# Editing a nanobody against a Brevibacillus YugN-like protein

The starting design was a nanobody (VHH) modelled against the strands and adjoining loops of a YugN-like family protein from Brevibacillus.

Target sequence: MVIKETGIGSKEVLLADLDHIMSELGFVRWAWDYNHATYDCKFDDKNSTYYLRVQANAVEGKLEDPHTLLQLEEPYMGKQVFPHGLDYDAPIPDAVVQAARRKLQVLSDKLQQLADKTGVH

Starting design: QLQLVESGGGLVQAGGSMRLSCAASGFTTIDDMGWHRQAPGKQRELVAKIIGSTPIYDDSVKGRFTISRDNTKNTVYLQMNSLKVEDTAVYYCAALGRESKKFGTYWGQGTQVTVSS

This is the structural model for those sequences.
């Protein structure tokens, strides 16, 4: 499930700033290489687990450097399936979607606040 | 052994069409697949990604490019129509996935697309 109209897609942010904001919001950066990073946030709903995922691509520099500029992609969410992976076409309960949207709104606000101070957009 | 193999690149006139293919092998799971491109003197940028059955496109290619996936073959396609000179780049297949204990982003070697005026 792609989560549209969040204001997050195409935003630019420095790696150090993004890691800080994401850590505060309960995201974990768990898959990366020199040019790409994946941030996941877990949402439990009794019998099922869902992940909110935000991916970031290096525009300038590499993920070894905390000053590397990243560009964010549109957020998306999937249902965890046994034994591994996410089903992005699975229905997601409205309460979980709304919780994810609230978290994305805080992310969007923090990114905008940072952009206003530093001129990175 | 994990592999992403691109095919279908080459030379095409502006206004023409081209179809790229990417076959993935050796993955235990693949979460998403897509296409990035790198034009001369520029950084690699997202072109299109398919998330389950939902495509995402960069604004510069919306309405001209179509991404699709054959779920039975772990193959992703990029149909490129109304090609422009600014679409000239090396196109890379990317997959977010896992082999055994290693999860991460995997890249193909790239295929050159050259659009002539």

Residues are numbered sequentially along each chain, not by an antibody scheme. All structures and changes in binding described here were computed rather than measured.

In the binder's CDR1, D31 formed a salt bridge with target R53, and D32 hydrogen-bonded to target Q55 and Y76. CDR2 covered target V2, Y76 and Y88, with polar links to Q55, E73 and D89. CDR3 rested against target W30, A31, H36 and R53, while framework residues reached target D33, V59 and E73.

Each round edited the parent sequence, meaning the best design up to that point.

## Round 1: position 31

The edit was D to Y at position 31, where the aspartate paired with target R53 and lay against Y88. Predicted affinity fell sharply, and the variant could not be placed reliably. Tyrosine probably cost the charge pairing while adding a ring that was hard to accommodate.

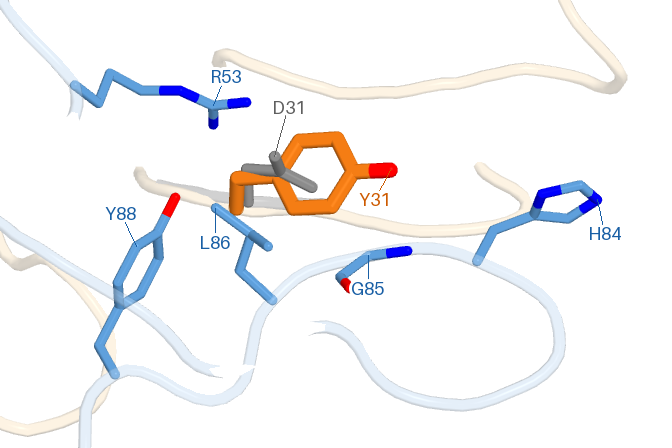
D to Y at position 31, laid onto the parent's pose near target R53 and Y88, with the old side chain gray, the new one orange and target residues blue. Dashes in these pictures mark polar contacts in a single prediction; a bond that most other predictions lack is treated as absent in the text.

## Round 2: position 103

In CDR3, F to M at position 103 replaced a ring that rested on target W30 and A31. The calculation favored the edit, and it entered the parent sequence. Methionine kept the contact with W30, and its flexible chain may fit against tryptophan more easily than a rigid ring does.

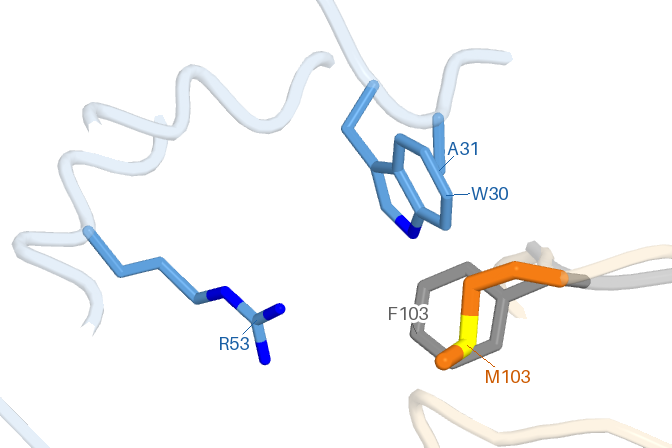
F to M at position 103, with target W30, A31 and R53.

## Round 3: positions 29, 52 and 53

This round combined T to Y at position 29, G to F at position 52 and S to G at position 53. Binder T29 had grazed target H84, G52 had brushed target Y88 and D89, and S53 had hydrogen-bonded to D89. The variant ranked far worse and had no dependable pose. Added bulk or lost hydrogen bonds could be responsible, but this round could not separate them.

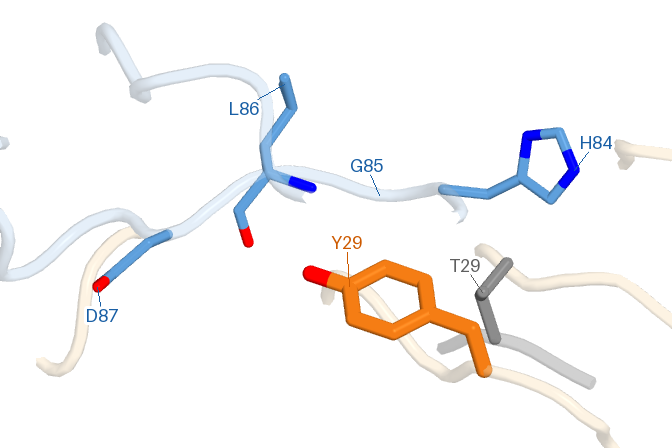
T to Y at position 29, overlaid on the parent's pose beside target H84 through D87.

## Round 4: positions 28, 98 and 102

The edits were T to S at position 28, R to Y at position 98 and K to L at position 102. Binder R98 had lightly touched target W30 and H84, while the others had no lasting contact. Predicted affinity rose, and all three edits were carried forward.

Y98 settled against target H84 and G85, S28 grazed H84, and L102 still had no steady partner. Binder D31 gained contact with target G85 and a hydrogen bond to the L86 backbone, and the backbone of binder S100 bonded to H84. A closer fit around this target loop plausibly explains the gain, which belonged to the edits as a group.

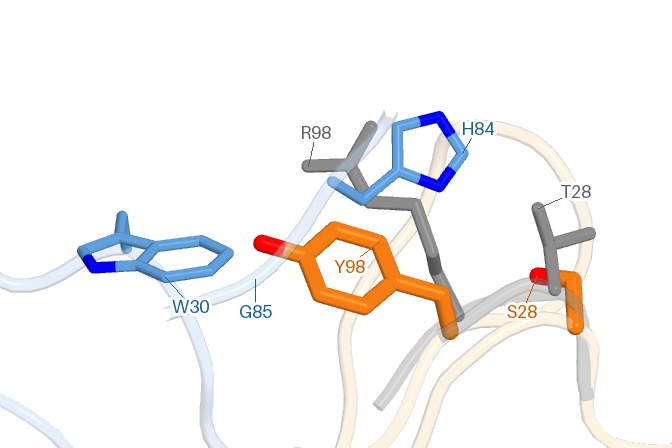
R to Y at position 98 and T to S at position 28, with target W30, H84 and G85.

## Round 5: positions 53, 96 and 101

S to G at position 53 came with L to P at position 96 and K to N at position 101. The serine had bonded to target D89, the leucine had leaned on target R53, and the lysine had skimmed target H84. The combination was predicted to be strongly deleterious. With no trustworthy pose, contacts could not show which edit mattered.

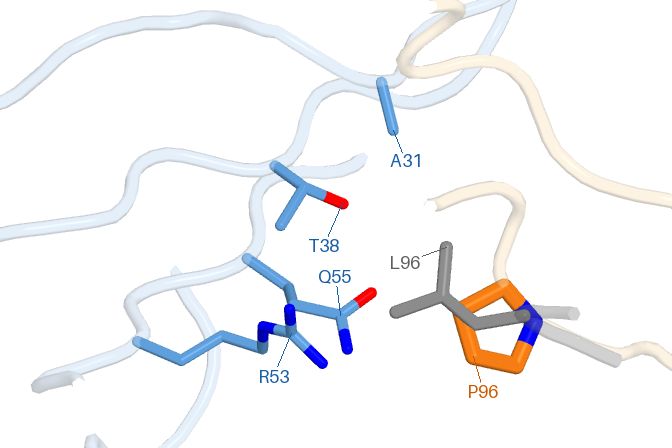
L to P at position 96, overlaid on the parent's pose near target T38, R53 and Q55.

## Round 6: position 32

D to Q at position 32 altered a residue that hydrogen-bonded to target Q55, Y76 and Y88. Predicted affinity decreased greatly. The binder shifted, glutamine kept only the bond to Y76, and binder D31 lost its hold on target G85 and L86. A short carboxylate seems to suit this cluster of hydrogen-bond donors better than a longer, neutral amide.

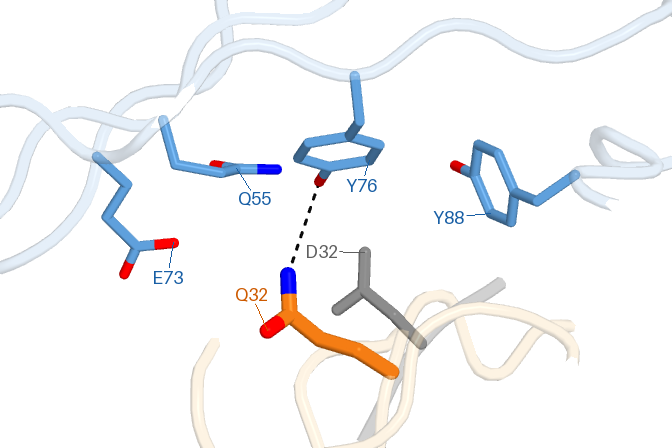
D to Q at position 32, with target Q55, Y76 and Y88.

## Round 7: position 31

Next came D to P at position 31, whose aspartate engaged target R53, G85 and the L86 backbone. The calculation strongly disfavored it. Proline made no stable contact, and binder D32 took up the salt bridge with R53 while losing target Q55. Together with round 1, this suggests that the site needs a small acidic side chain.

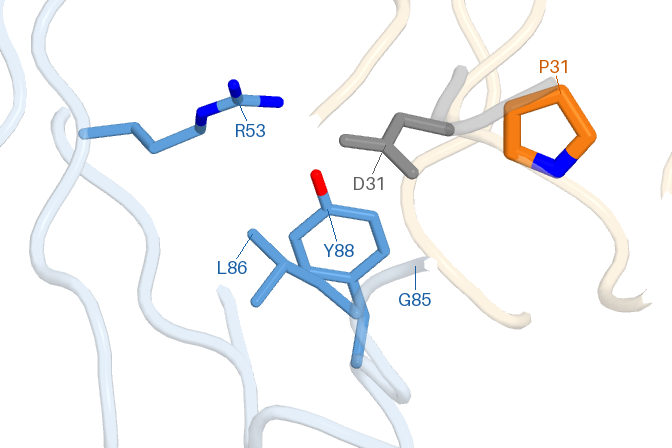
D to P at position 31, with target R53, G85, L86 and Y88.

## Round 8: position 53

S to G at position 53 was now made alone. The serine had bonded to target D89 through both its side chain and its backbone. Predicted affinity dropped steeply, and no reliable pose emerged. Glycine lacks the hydroxyl and may also loosen the CDR2 turn. This edit could have sufficed for the losses in rounds 3 and 5, although that does not clear its companions.

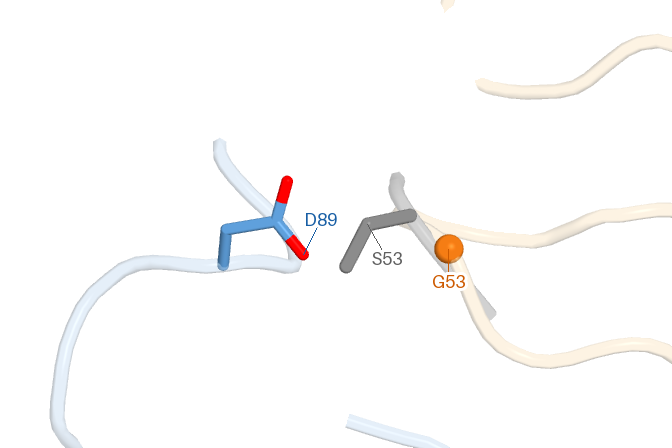
S to G at position 53, with target D89.

## Round 9: position 56

I to R at position 56 exchanged a side chain that sat against target V2. This ranked far below the parent sequence. The binder moved, and arginine only brushed target E73. A hydrophobic contact was apparently traded for a charge that formed no salt bridge, even with an acid nearby.

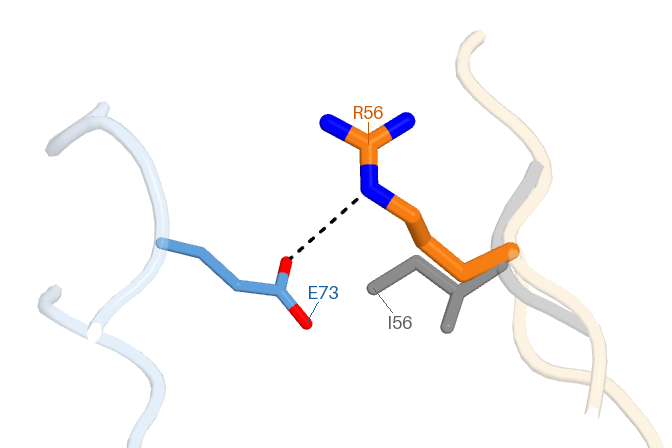
I to R at position 56 near target E73, with the old binder laid onto the new pose.

## Round 10: positions 52, 53 and 54

CDR2 received G to L at position 52, S to R at position 53 and T to A at position 54. The glycine had skimmed target Y88 and D89, the serine had bonded to D89, and the threonine had touched target V2. A large fall in predicted affinity followed, with no credible placement. Arginine might in principle pair with D89, but crowding or the loss of serine's bonds may have outweighed that.

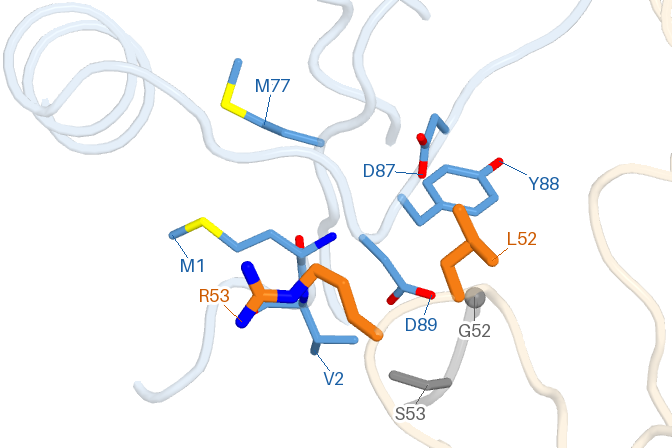
G to L at position 52 and S to R at position 53, overlaid on the parent's pose near target V2, Y88 and D89.

## Round 11: position 52

G to R at position 52 added a long side chain where glycine had lightly met target Y88 and D89. The edit was heavily disfavored by the calculation, and the pose was uncertain. Glycine may be needed here for its small size or its backbone freedom, so sparse contacts need not mean spare room.

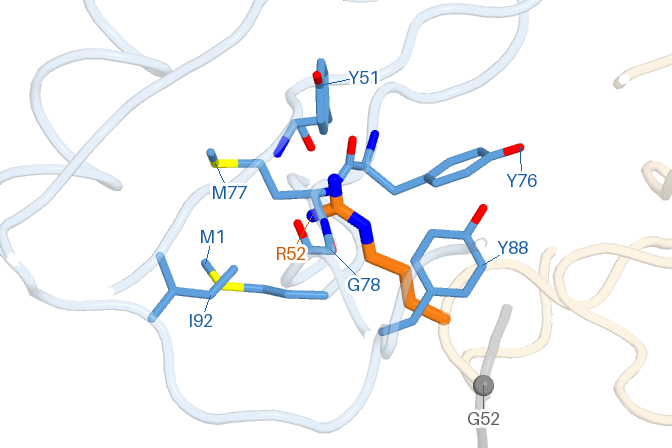
G to R at position 52, overlaid on the parent's pose near target Y76, M77 and Y88.

## Round 12: position 96

L to P at position 96, made alone, removed the leucine lying against target R53. The variant ranked worse. Proline only grazed target T38, R53 and Q55, and the salt bridge with R53 passed from binder D31 to D32. Leucine may help hold that arginine where D31 can reach it.

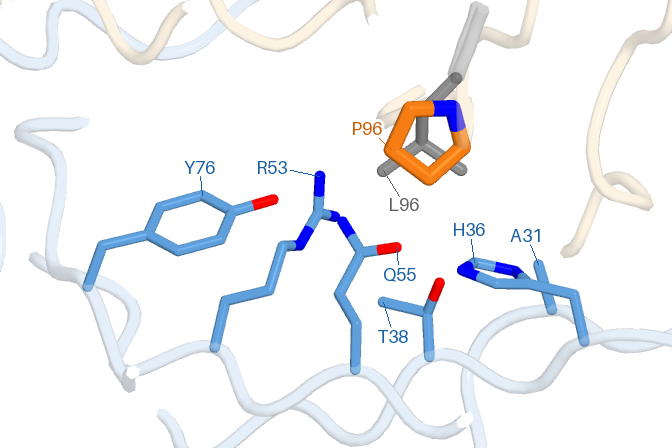
L to P at position 96, with target T38, R53, Q55 and Y76.

## Round 13: position 98

Y to R at position 98 restored the starting residue in place of the ring on target H84 and G85. Predicted affinity fell a long way. Arginine touched and hydrogen-bonded to H84 but missed G85, and binder T29 and S100 lost their contacts with H84. Because S28 and L102 stayed, this isolated the tyrosine as important in this parent sequence, probably for its flat fit against the loop.

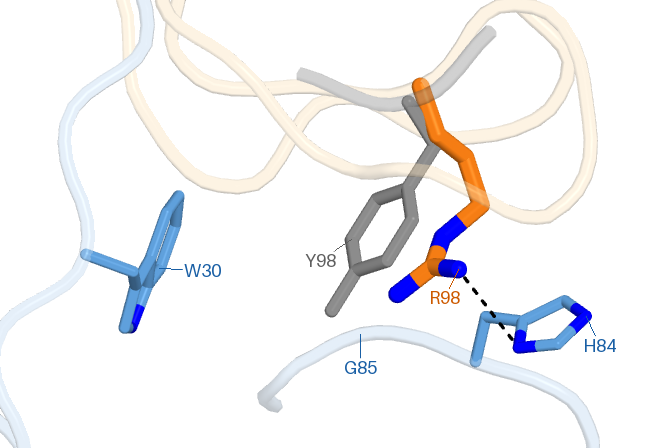
Y to R at position 98, with target W30, H84 and G85.

## Round 14: position 101

K to E at position 101 reversed the charge of a residue at the edge of target H84. The edit was predicted to be beneficial and joined the parent sequence. Glutamate touched H84 just as lightly, while binder Q43, in the framework, gained a hydrogen bond to the backbone of target G61. The local contacts do not explain the gain, though longer-range electrostatics might.

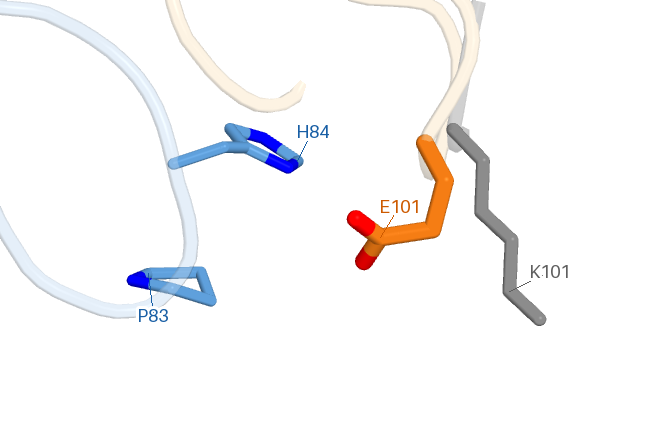
K to E at position 101, with target P83 and H84.

## Round 15: position 29

T to Y at position 29 enlarged a residue that by now both touched and hydrogen-bonded to target H84. It ranked much worse. Tyrosine lay on target H84 and G85 and bonded to the L86 backbone, but binder D31 lost its own contacts with G85 and L86, and binder S28 lost its bond to H84. The ring seems to have gained its contacts by displacing its neighbors.

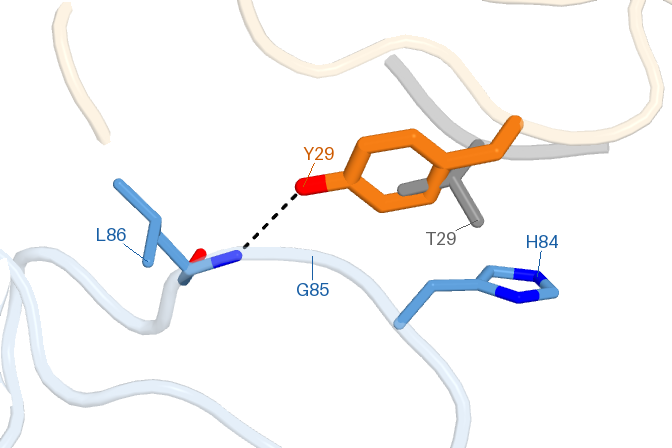
T to Y at position 29, with target H84, G85 and L86.

## Round 16: position 98

Y to H at position 98 put a smaller ring where tyrosine covered target H84 and G85. Predicted affinity decreased sharply. Histidine contacted target Y51, G85 and L86 and hydrogen-bonded to R53, but it left H84, and binder S28 and T29 lost their bonds to that residue. As with arginine, the likely cost was a disturbed arrangement around H84.

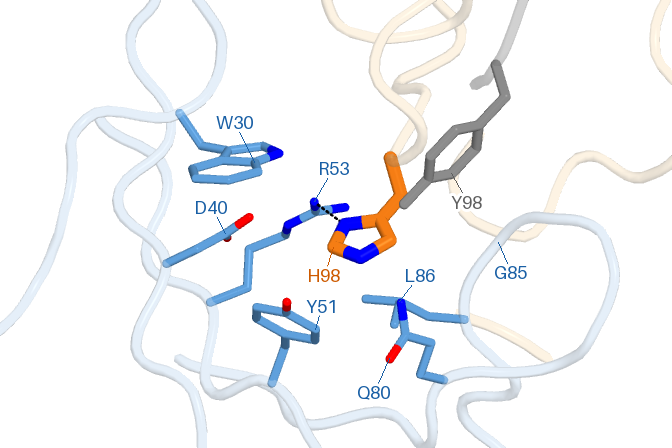
Y to H at position 98 near target Y51, R53, G85 and L86, with the old binder laid onto the new pose.

## Round 17: position 105

T to K at position 105 lengthened a side chain that rested on target H36. The calculation disfavored the change. Lysine kept H36 and reached target W32, but binder D32 lost its bonds to target Q55 and Y88. The extra packing probably did not repay the damage to that polar network.

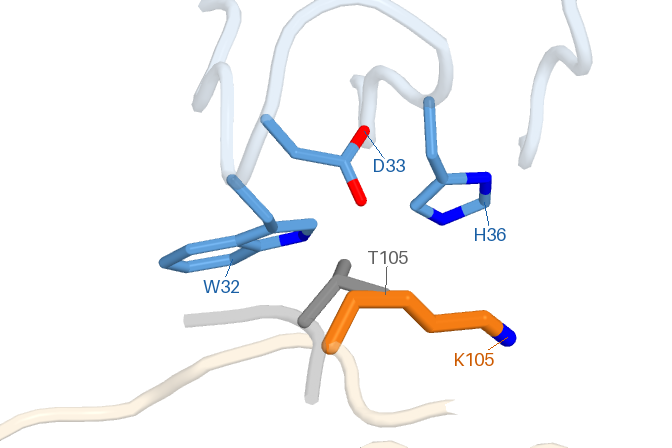
T to K at position 105, with target W32, D33 and H36.

## Round 18: position 96

L to P at position 96 recurred, now in the parent sequence carrying E101, where leucine still lay on target R53. It was predicted to be highly deleterious. Proline again made only glancing contacts, while binder D31 lost its salt bridge and sat near the like charge of target D87. That repulsion may explain why the penalty was larger than in round 12.

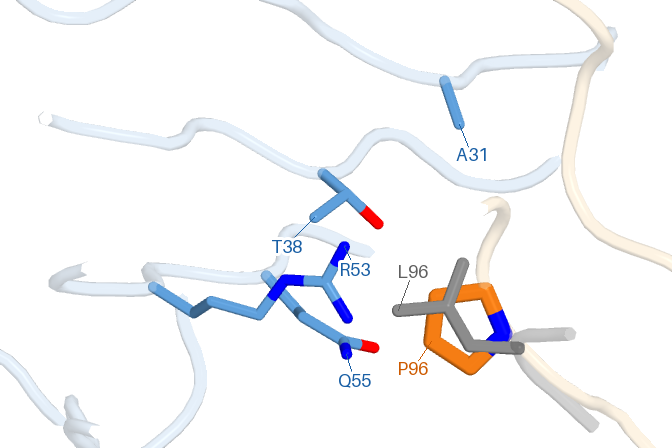
L to P at position 96, with target A31, T38, R53 and Q55.

## Round 19: position 101

E to G at position 101 removed a side chain from the fringe of target H84. Predicted affinity was essentially unchanged, and the parent sequence kept E101. Glycine still brushed H84, although the backbone bond from binder S100 to H84 disappeared. The gain in round 14 may therefore have come more from removing lysine than from adding glutamate.

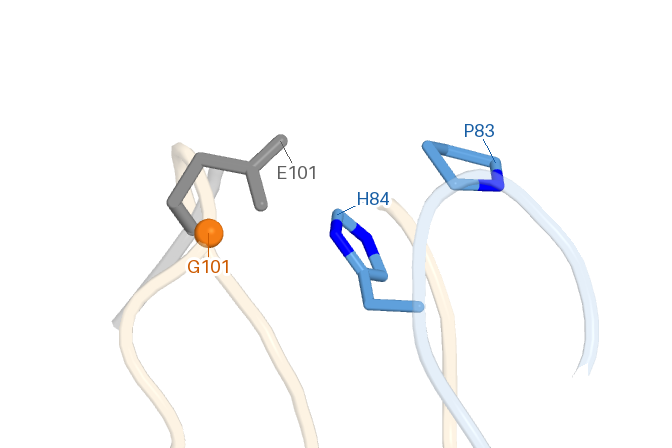
E to G at position 101, with target P83 and H84.

## The resulting design

The best design was the parent sequence established in round 14, which ranked far better than the start and had a confidently predicted interface. It carried T to S at position 28, R to Y at position 98, K to E at position 101, K to L at position 102 and F to M at position 103.

Final design: QLQLVESGGGLVQAGGSMRLSCAASGFSTIDDMGWHRQAPGKQRELVAKIIGSTPIYDDSVKGRFTISRDNTKNTVYLQMNSLKVEDTAVYYCAALGYESELMGTYWGQGTQVTVSS

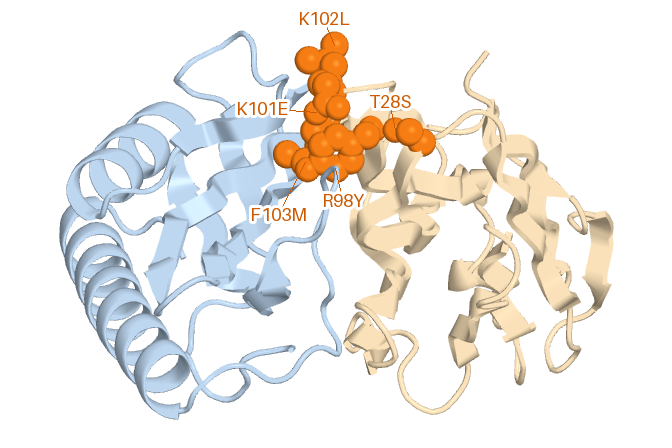
The whole final complex, with the target pale blue, the binder pale orange and side chains that differ from the start as orange spheres.

## What this target wants from a binder

The predictions favored short acidic side chains at the center of the interface: binder D31 for target R53 and the L86 backbone, and binder D32 for target Q55, Y76 and Y88. Around target H84 and G85, they preferred tyrosine at binder position 98 to arginine or histidine, with the small hydroxyl-bearing S28 and T29 alongside.

In CDR2, the calculation favored glycine at position 52, serine at 53 for target D89, and hydrophobic isoleucine at 56 for target V2. In CDR3, it favored leucine at 96 against target R53, methionine at 103 against target W30 and compact threonine at 105 against target H36. Binder position 101 accepted glutamate or glycine, with lysine less suitable.

The predictions argued against bulk at binder positions 29 and 52, proline at 31 and 96, and positive charge at 56, 98, 101 and 105. New contacts did not raise predicted affinity when they came at the expense of the bonds made by binder D31 and D32 or the fit around target H84.